# Shaping a minibinder around a thioredoxin-like fold

An exposed strand offers backbone hydrogen bonds that almost any sequence can make, so a binder must also suit the mix of greasy and polar side chains around it. That is the problem posed by this thioredoxin-like fold domain-containing protein from Chloroflexota.

The target sequence: MANLLDDKIRQQIGEAFKELREPVQILFFGSKEQCEYCDDTLMLVEEVASLSEKLSVQAFDVDDDAEIAANYNVTLTPGLVIAGMDDDGPVDYGVRYAGIPSGHEFSSLIQDLILVSGRDSGLSPQTRDFLAGLKEPVMLQVFVTPT

The starting 73-residue minibinder: GYTYRVKLIPESDSLKDYTVKSQVKKDDNGNTVLKIEFFDKNGKEKADIEILLSGPDSPDAGSHEHVQTYRLF

Co-folded model of the target and the binder:
């Protein structure tokens, strides 16, 4: 059942998740046919979500659920959308991962869950005012390649 | 170790009037963070963004290529 996280890591995550406030849903997008890391990624996010009642996972297949995948602009698998979960369903704040979020980036995933749960970007008022004054939203992509 | 490449979208619209600088650094707690700064044409800082890339206790081995995407708005 809980095989991907050792007890020490589970305890650390559980402590961090005391900061969770509002519900968050992890939208997982996989593919049944040609996705080497989809099963591992789903197991990982399900194990992480099991550590708090404020977290849930919903799994989709990019082919079977093509309309939903297109709605979220998910084209690569495994894909994750870290969404708020309000009374009307998932709310997309624009936080995404493509590829398996293990290793170094795992801490980033945990922090993003906490930030989305708090409904707070963590940006200064000056930065938020600047970004809101732009003609259109800005997307930041960080490409991480092992050396 | 890791190589980090940063891309902002859209590249050519409202952002063309600004200089964008990015740097990967260690913070005071040993975390690896991405710092992004926006400057106007006069060199005045208009925005400062920090993204956590990895924690100090994160293992280095076995990591795979991936992309993190954030809507800044």
């Amino acid at each position: 059942m809980a095989n991907l996280l050792d007890d020490k890591i589970r305890q650390q995550i559980g402590e961090a998740f005391k900061e969770l406030r509002e519900p968050v849903q992890i939208l997982f997008f996989g593919s049944k046919e040609q996705c080497e890391y989809c099963d591992d990624t789903l197991m990982l996010v399900e194990e992480v979500a099991s550590l708090s009642e404020k977290l849930s996972v919903q799994a989709f297949d990019v082919d079977d659920d093509a309309e939903i995948a297109a709605n979220y602009n998910v084209t690569l698998t495994p894909g994750l959308v870290i969404a708020g979960m309000d009374d009307d369903g998932p709310v997309d704040y624009g936080v995404r991962y493509a590829g398996i979020p293990s290793g170094h980036e795992f801490s980033s995933l945990i922090q993003d869950l906490i930030l989305v749960s708090g409904r707070d970007s963590g940006l200064s008022p000056q930065t938020r005012d600047f970004l809101a004054g732009l003609k259109e939203p800005v997307m930041l992509q960080v490409f991480v390649t092992p050396t | 170790g890791y190589t980090y490449r940063v891309k902002l979208i859209p590249e050519s619209d409202s952002l063309k009037d600004y200089t964008v600088k990015s740097q990967v650094k260690k913070d005071d707690n040993g975390n690896t963070v991405l710092k992004i700064e926006f400057f106007d044409k006069n060199g005045k800082e208009k925005a400062d963004i920090e993204i956590l890339l990895s924690g100090p206790d994160s293992p280095d081995a076995g990591s795979h290529e991936h992309v993190q995407t954030y809507r800044l708005f």

All structures and outcomes here are computed, and none has been checked by experiment. Each design makes a few swaps in the best binder so far, the incumbent. Swapped residues are always the binder's, and the partners they touch are the target's.

## The paired strands and their surroundings

What does T3V+S58T+V67A do? Binder Thr3 pairs with target Thr145, Ser58 rests on His104, and Val67 pairs with Ala98 while touching Phe143. The predicted effect is negative. Val3 adds Thr147 and Ala67 keeps its partners, but Thr58 nearly leaves His104. Thinner packing at 58 or 67 may be responsible.

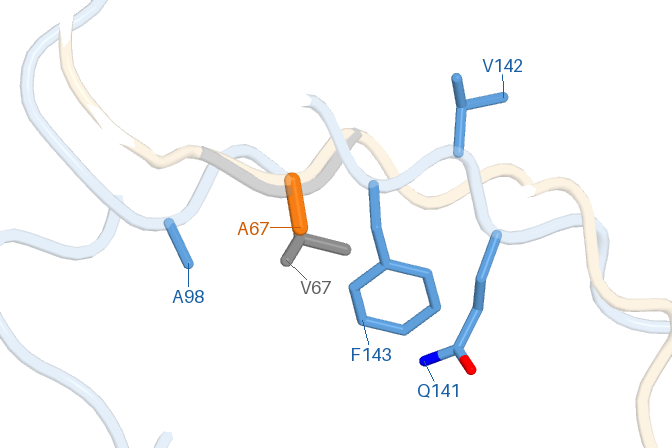
V67A beside target Ala98 and Phe143, with the old side chain gray, the new one orange and target residues blue. Each close-up shows one of several predicted models, with close polar atoms joined by dashes; only those that persist from model to model count as bonds in the text.

How does Y4F+Y70K fare? Binder Tyr4 touches Val144, while Tyr70 lies against Val95, Asp112 and Leu140 and hydrogen-bonds to Ser108 and Asp112. The design scores below the incumbent. Phe4 keeps its contact, and Lys70 forms a salt bridge with Asp112, which probably cannot repay the lost ring packing and Ser108 bond.

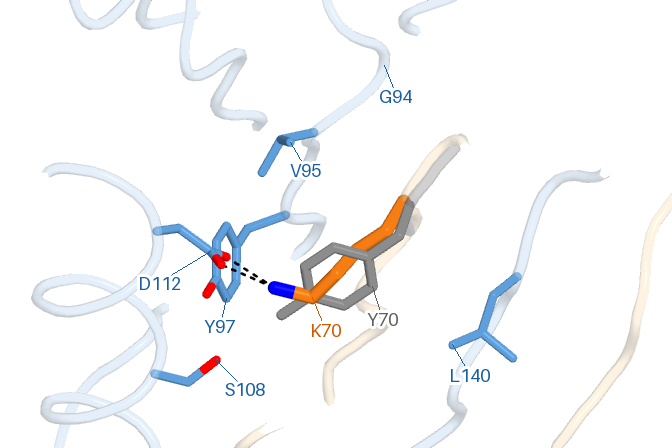
Y70K among target Val95, Ser108, Asp112 and Leu140.

What about T3V+S54D+S63V? Binder Thr3 pairs with Thr145, Ser54 leans on His104, and Ser63 grazes Ser102 and Pro146. This is predicted to be damaging. The valines reach Thr147 and Pro146, but binder positions 54 and 58 both lose His104, perhaps outweighing those gains.

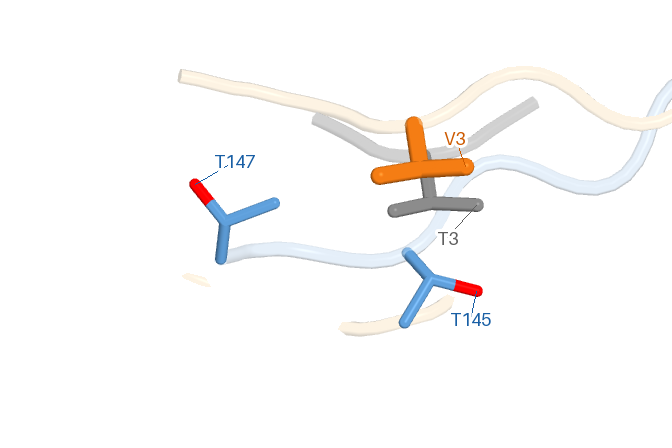
T3V beside target Thr145 and Thr147.

Where does R5E+K46L+Q68R land? Binder Arg5 meets Phe143, Lys46 meets Phe130, and Gln68 touches Tyr97 and hydrogen-bonds to Ser108. It scores below the incumbent. Arg68 gains a salt bridge with Glu105, but binder Leu52 loses its hold on Ser108, suggesting that arginine crowds this spot.

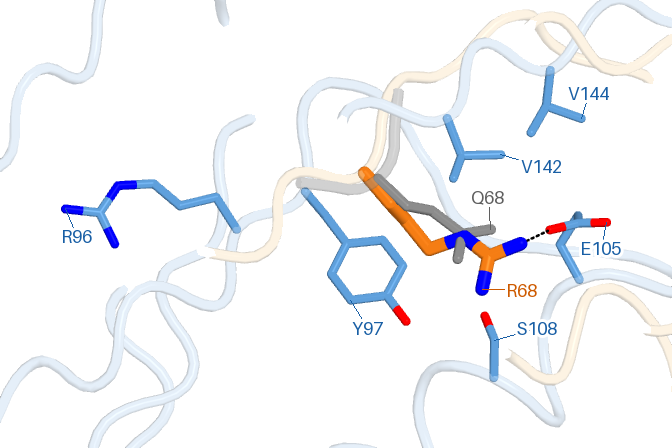
Q68R near target Tyr97, Glu105 and Ser108.

What follows from F38Y+S58L+Y70V? Binder Phe38 sits against Phe130, Ser58 against His104, and Tyr70 between Val95 and Asp112. The predicted effect is strongly negative. No reliable pose emerges, so contacts cannot explain it, though removing the tyrosine's ring and hydroxyl is a plausible cause.

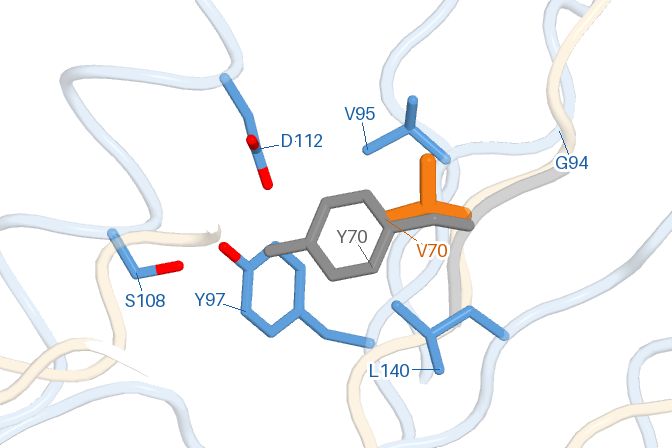
The Y70V site with target Val95, Ser108 and Asp112.

How does R5F+I49V+Q68L compare? Binder Arg5 touches Phe143, Ile49 spans Leu123 and Thr127, and Gln68 bonds to Ser108. The combination is predicted to be damaging. Phe5 keeps Phe143, but Val49 loses Thr127 and Leu68 cannot bond to the serine. Either loss could matter.

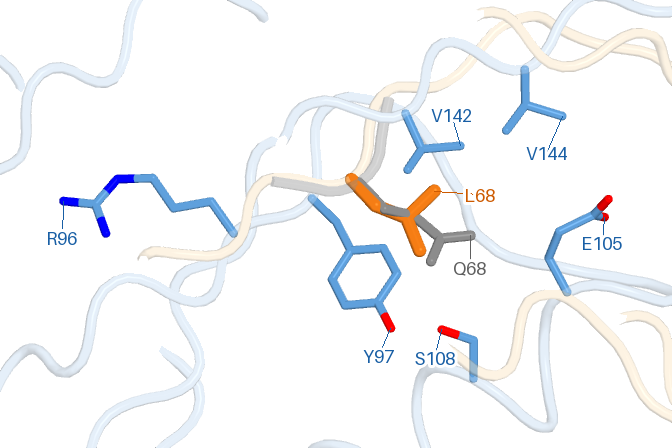
Q68L near target Tyr97, Ser108 and Val142.

## The binder's loops and tail

What happens with L8Y+S14Y+G55N? Binder Leu8 contacts Val138 and Leu140, while Ser14 only brushes Leu134 and Lys135, and Gly55 skims His104 and Ser107. The design scores below the incumbent. Tyr14 settles on Leu134 and Asn55 on Ser107, but Tyr8 gives up Leu140, possibly trading central packing for peripheral contacts.

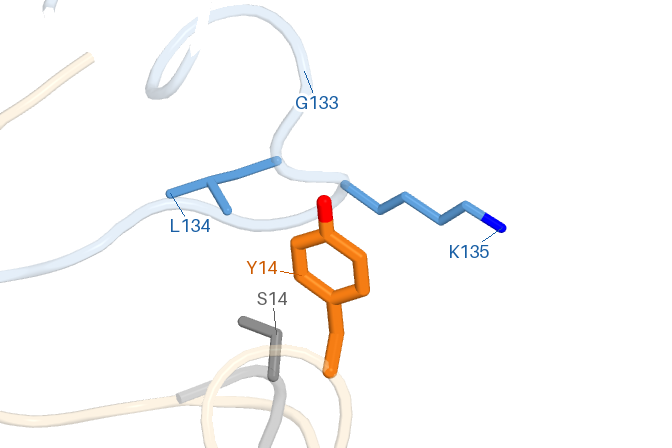
S14Y beside target Leu134 and Lys135.

And G62S+F73N? Binder Gly62 has no steady partner, and the terminal Phe73 rests on Leu131 and Ala132. The pair is predicted to be advantageous, making this the new incumbent. Asn73 hydrogen-bonds to the backbone of Leu131, Glu136 and Val138, while Ser62 hardly reaches the target. An amide satisfying exposed backbone is the likelier explanation, although neither swap is tested alone.

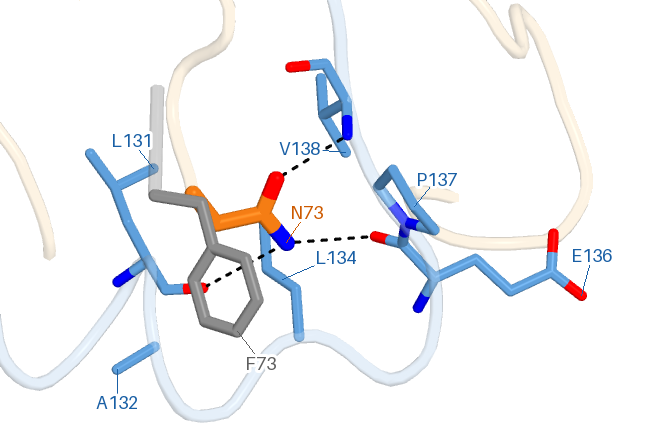
F73N among target Leu131, Glu136, Pro137 and Val138.

## Along the target's last strand

What does L53M+E65F+T69H bring? In the new incumbent, binder Leu53 touches Val142, Glu65 touches Thr145, and Thr69 touches Gln141. The predicted effect is negative. Phe65 adds Phe143 and His69 bonds to Gln141, yet Met53 sits only loosely near Val142. Leucine's branched shape may fit that hydrophobic site better.

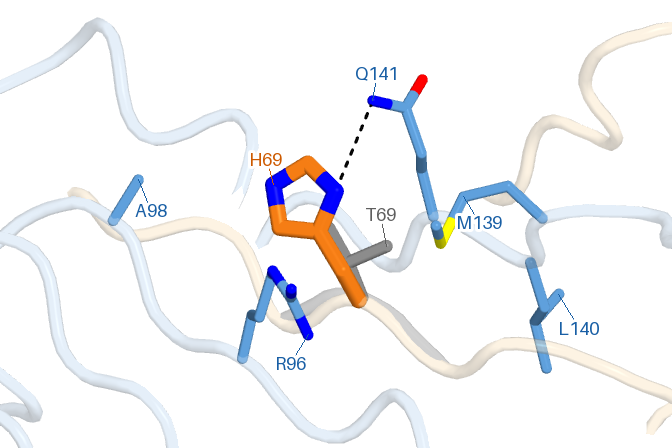
T69H beside target Arg96, Met139 and Gln141.

How does D48E+Y70F turn out? Binder Asp48 bonds through its backbone to Thr127, and Tyr70 touches Val95 and hydrogen-bonds to Asp112. It scores far below the incumbent. Glu48 keeps its bond, whereas Phe70 trades Val95 and Asp112 for packing against Leu140. This points to the missing hydroxyl, without isolating it.

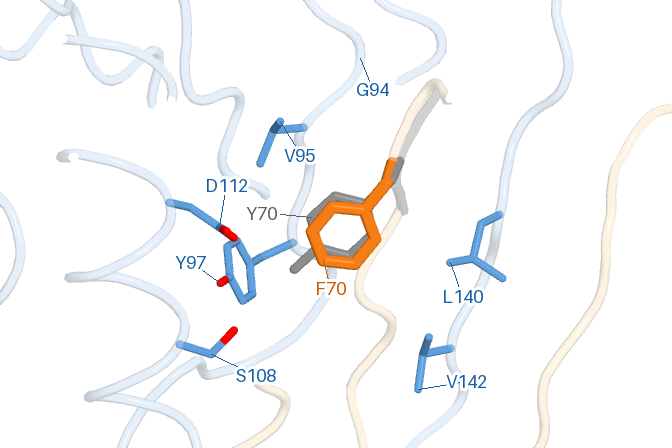
Y70F among target Val95, Asp112 and Leu140.

What comes of G1I+K46E+L53P? Binder Gly1 bonds to Thr147, Lys46 lies on Phe130, and Leu53 on Val142. These swaps are predicted to be severely damaging. Ile1 and Glu46 retain their partners, but Pro53 scarcely reaches Val142. Proline lacks a backbone NH and may also distort the binder's strand.

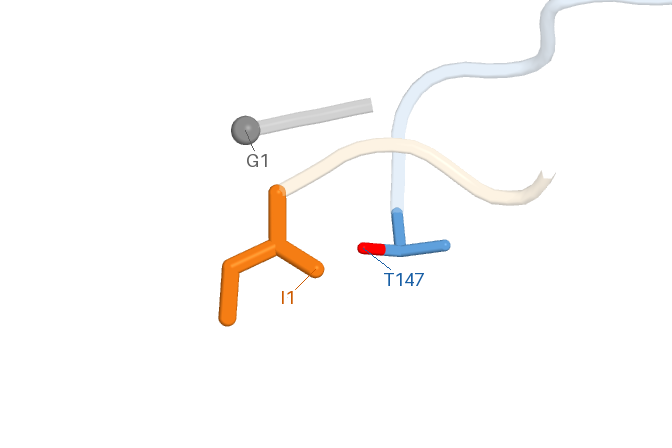
G1I beside target Thr147.

Where does Q68Y+R71H stand? Binder Gln68 bonds to Ser108, while Arg71 stretches along Tyr93 to the backbone of Asp92. The predicted effect is large and negative. Tyr68 gains packing but loses the serine bond, and His71 reaches neither Asp92 nor Tyr93. These rings seem poor substitutes for flexible polar side chains.

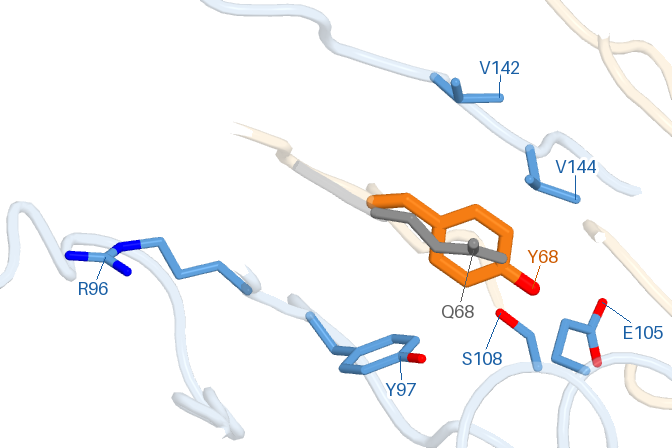
Q68Y near target Tyr97, Glu105, Ser108 and Val142.

## The target's helices and nearby loops

What is the effect of R5E+P59L+V67I? Binder Arg5 and Val67 both lie against Phe143, and Pro59 has no lasting contact. The design scores above the incumbent and replaces it. Leu59 nestles among target Leu5, Ile9, Leu44 and Phe106 and makes a backbone bond with Ser102. Ile67 keeps its packing, while Glu5 keeps only its backbone pairing. Covering the hydrophobic patch probably helps most, though the swaps arrive together.

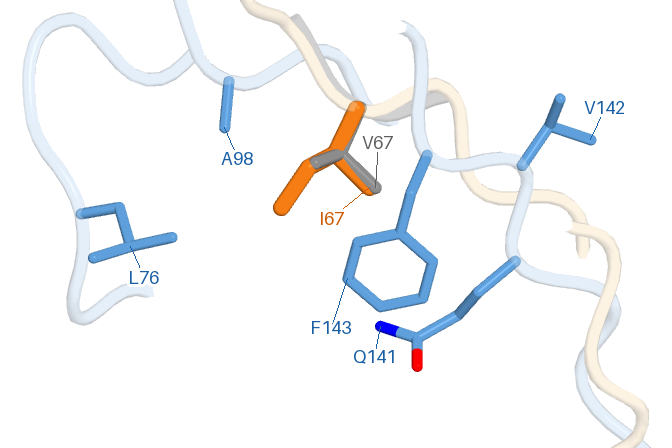
V67I beside target Ala98 and Phe143.

How about S14V+S54G+D57L? Binder Ser14 now touches Lys135, Ser54 rests on His104, and the backbone of Asp57 bonds to that histidine. The predicted effect is positive, and all three swaps carry forward. Leu57 lies against target Gln12 and Ser107, bonding to the latter through its backbone, and Val14 meets Leu134 and Glu136. Gly54 makes little contact but may let the loop settle.

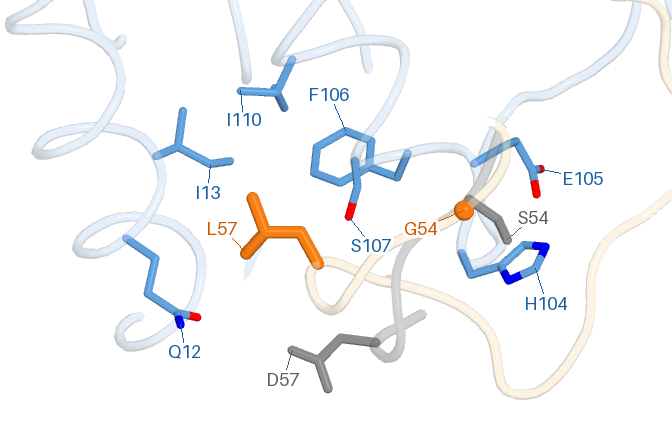
D57L and S54G near target Gln12, His104 and Ser107, with the old binder laid onto the new pose.

What does Y18L+K46L+L72E change? Binder Tyr18 and Lys46 touch Phe130, while Leu72 contacts Leu131 and Leu140 and pairs with Val138. This design scores far below the incumbent. Both new leucines keep Phe130, but Glu72 has no stable contact, probably because a charge is unwelcome between the target's leucines.

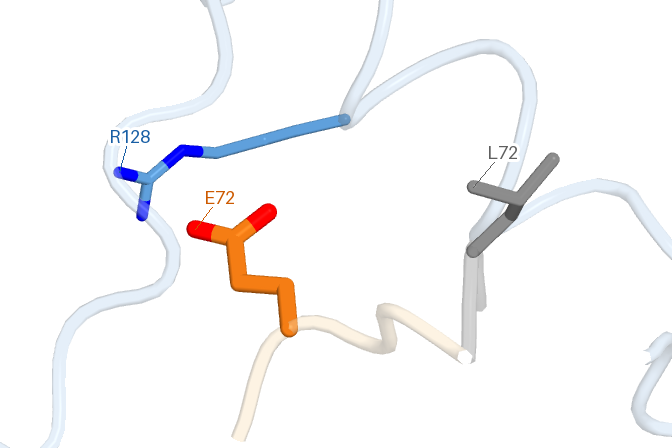
L72E with target Arg128, the old binder laid onto the new pose.

How does T3V+L57V+S63V perform? Binder Thr3 pairs with Thr145, Leu57 touches target Gln12 and Ser107, and Ser63 now hydrogen-bonds to Glu105. The set is predicted to be damaging. Val3 adds Thr147, Val57 shifts to target Ile9 and Phe106, and Val63 finds Pro146. Lost bonds to Glu105 and the Ser107 backbone may cost more than this packing returns.

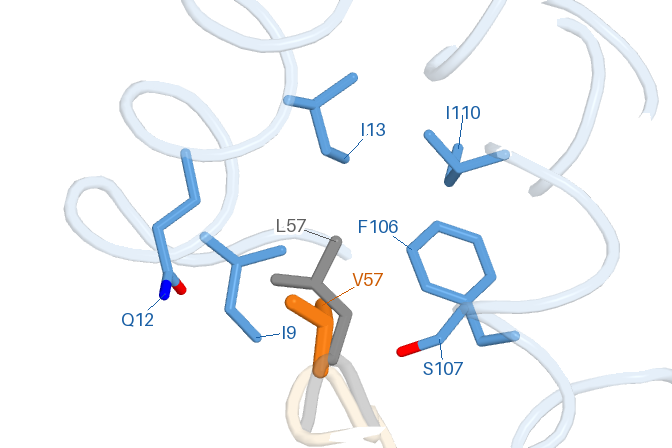
L57V among target Ile9, Gln12, Phe106 and Ser107.

## The whole interface

The best design combines G62S+F73N, R5E+P59L+V67I and S14V+S54G+D57L. It scores far above the start, and its interface is predicted with confidence.

Its sequence: GYTYEVKLIPESDVLKDYTVKSQVKKDDNGNTVLKIEFFDKNGKEKADIEILLGGPLSLDASSHEHIQTYRLN

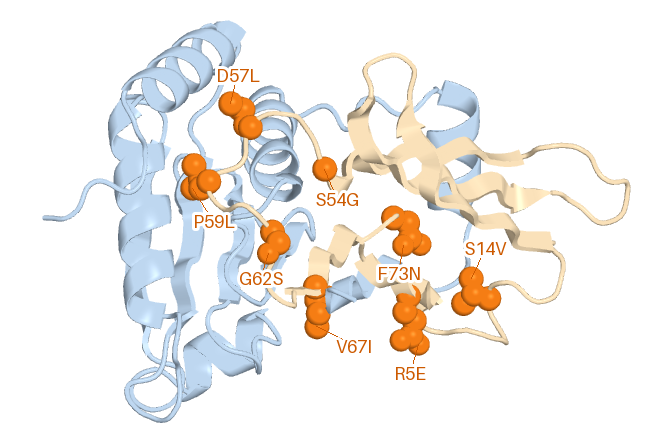
The final complex, with the target pale blue, the binder pale orange and side chains that differ from the start as orange spheres.

The predictions favor a binder whose first and last strands pair along target residues 139–145, with the last also pairing along Gly94 to Ala98. On that framework they favor precise polar side chains: binder Gln68 for target Ser108, Tyr70 for Ser108 and Asp112, Arg71 for the Asp92 backbone, and Asn73 for the backbone around Glu136.

Hydrophobic surfaces appear to suit leucine: binder Leu8 and Leu72 against target Leu140, Leu53 against Val142, and Leu59 in the patch around Phe106, with Leu57 beside the neighboring helices.

Because swaps always come in groups, these preferences are inferences. The predictions argue most against replacing binder Tyr70 or Gln68, putting a charge at 72 or placing proline at 53. They also disfavor adding a salt bridge or peripheral packing at the price of an existing hydrogen bond or a snug hydrophobic contact.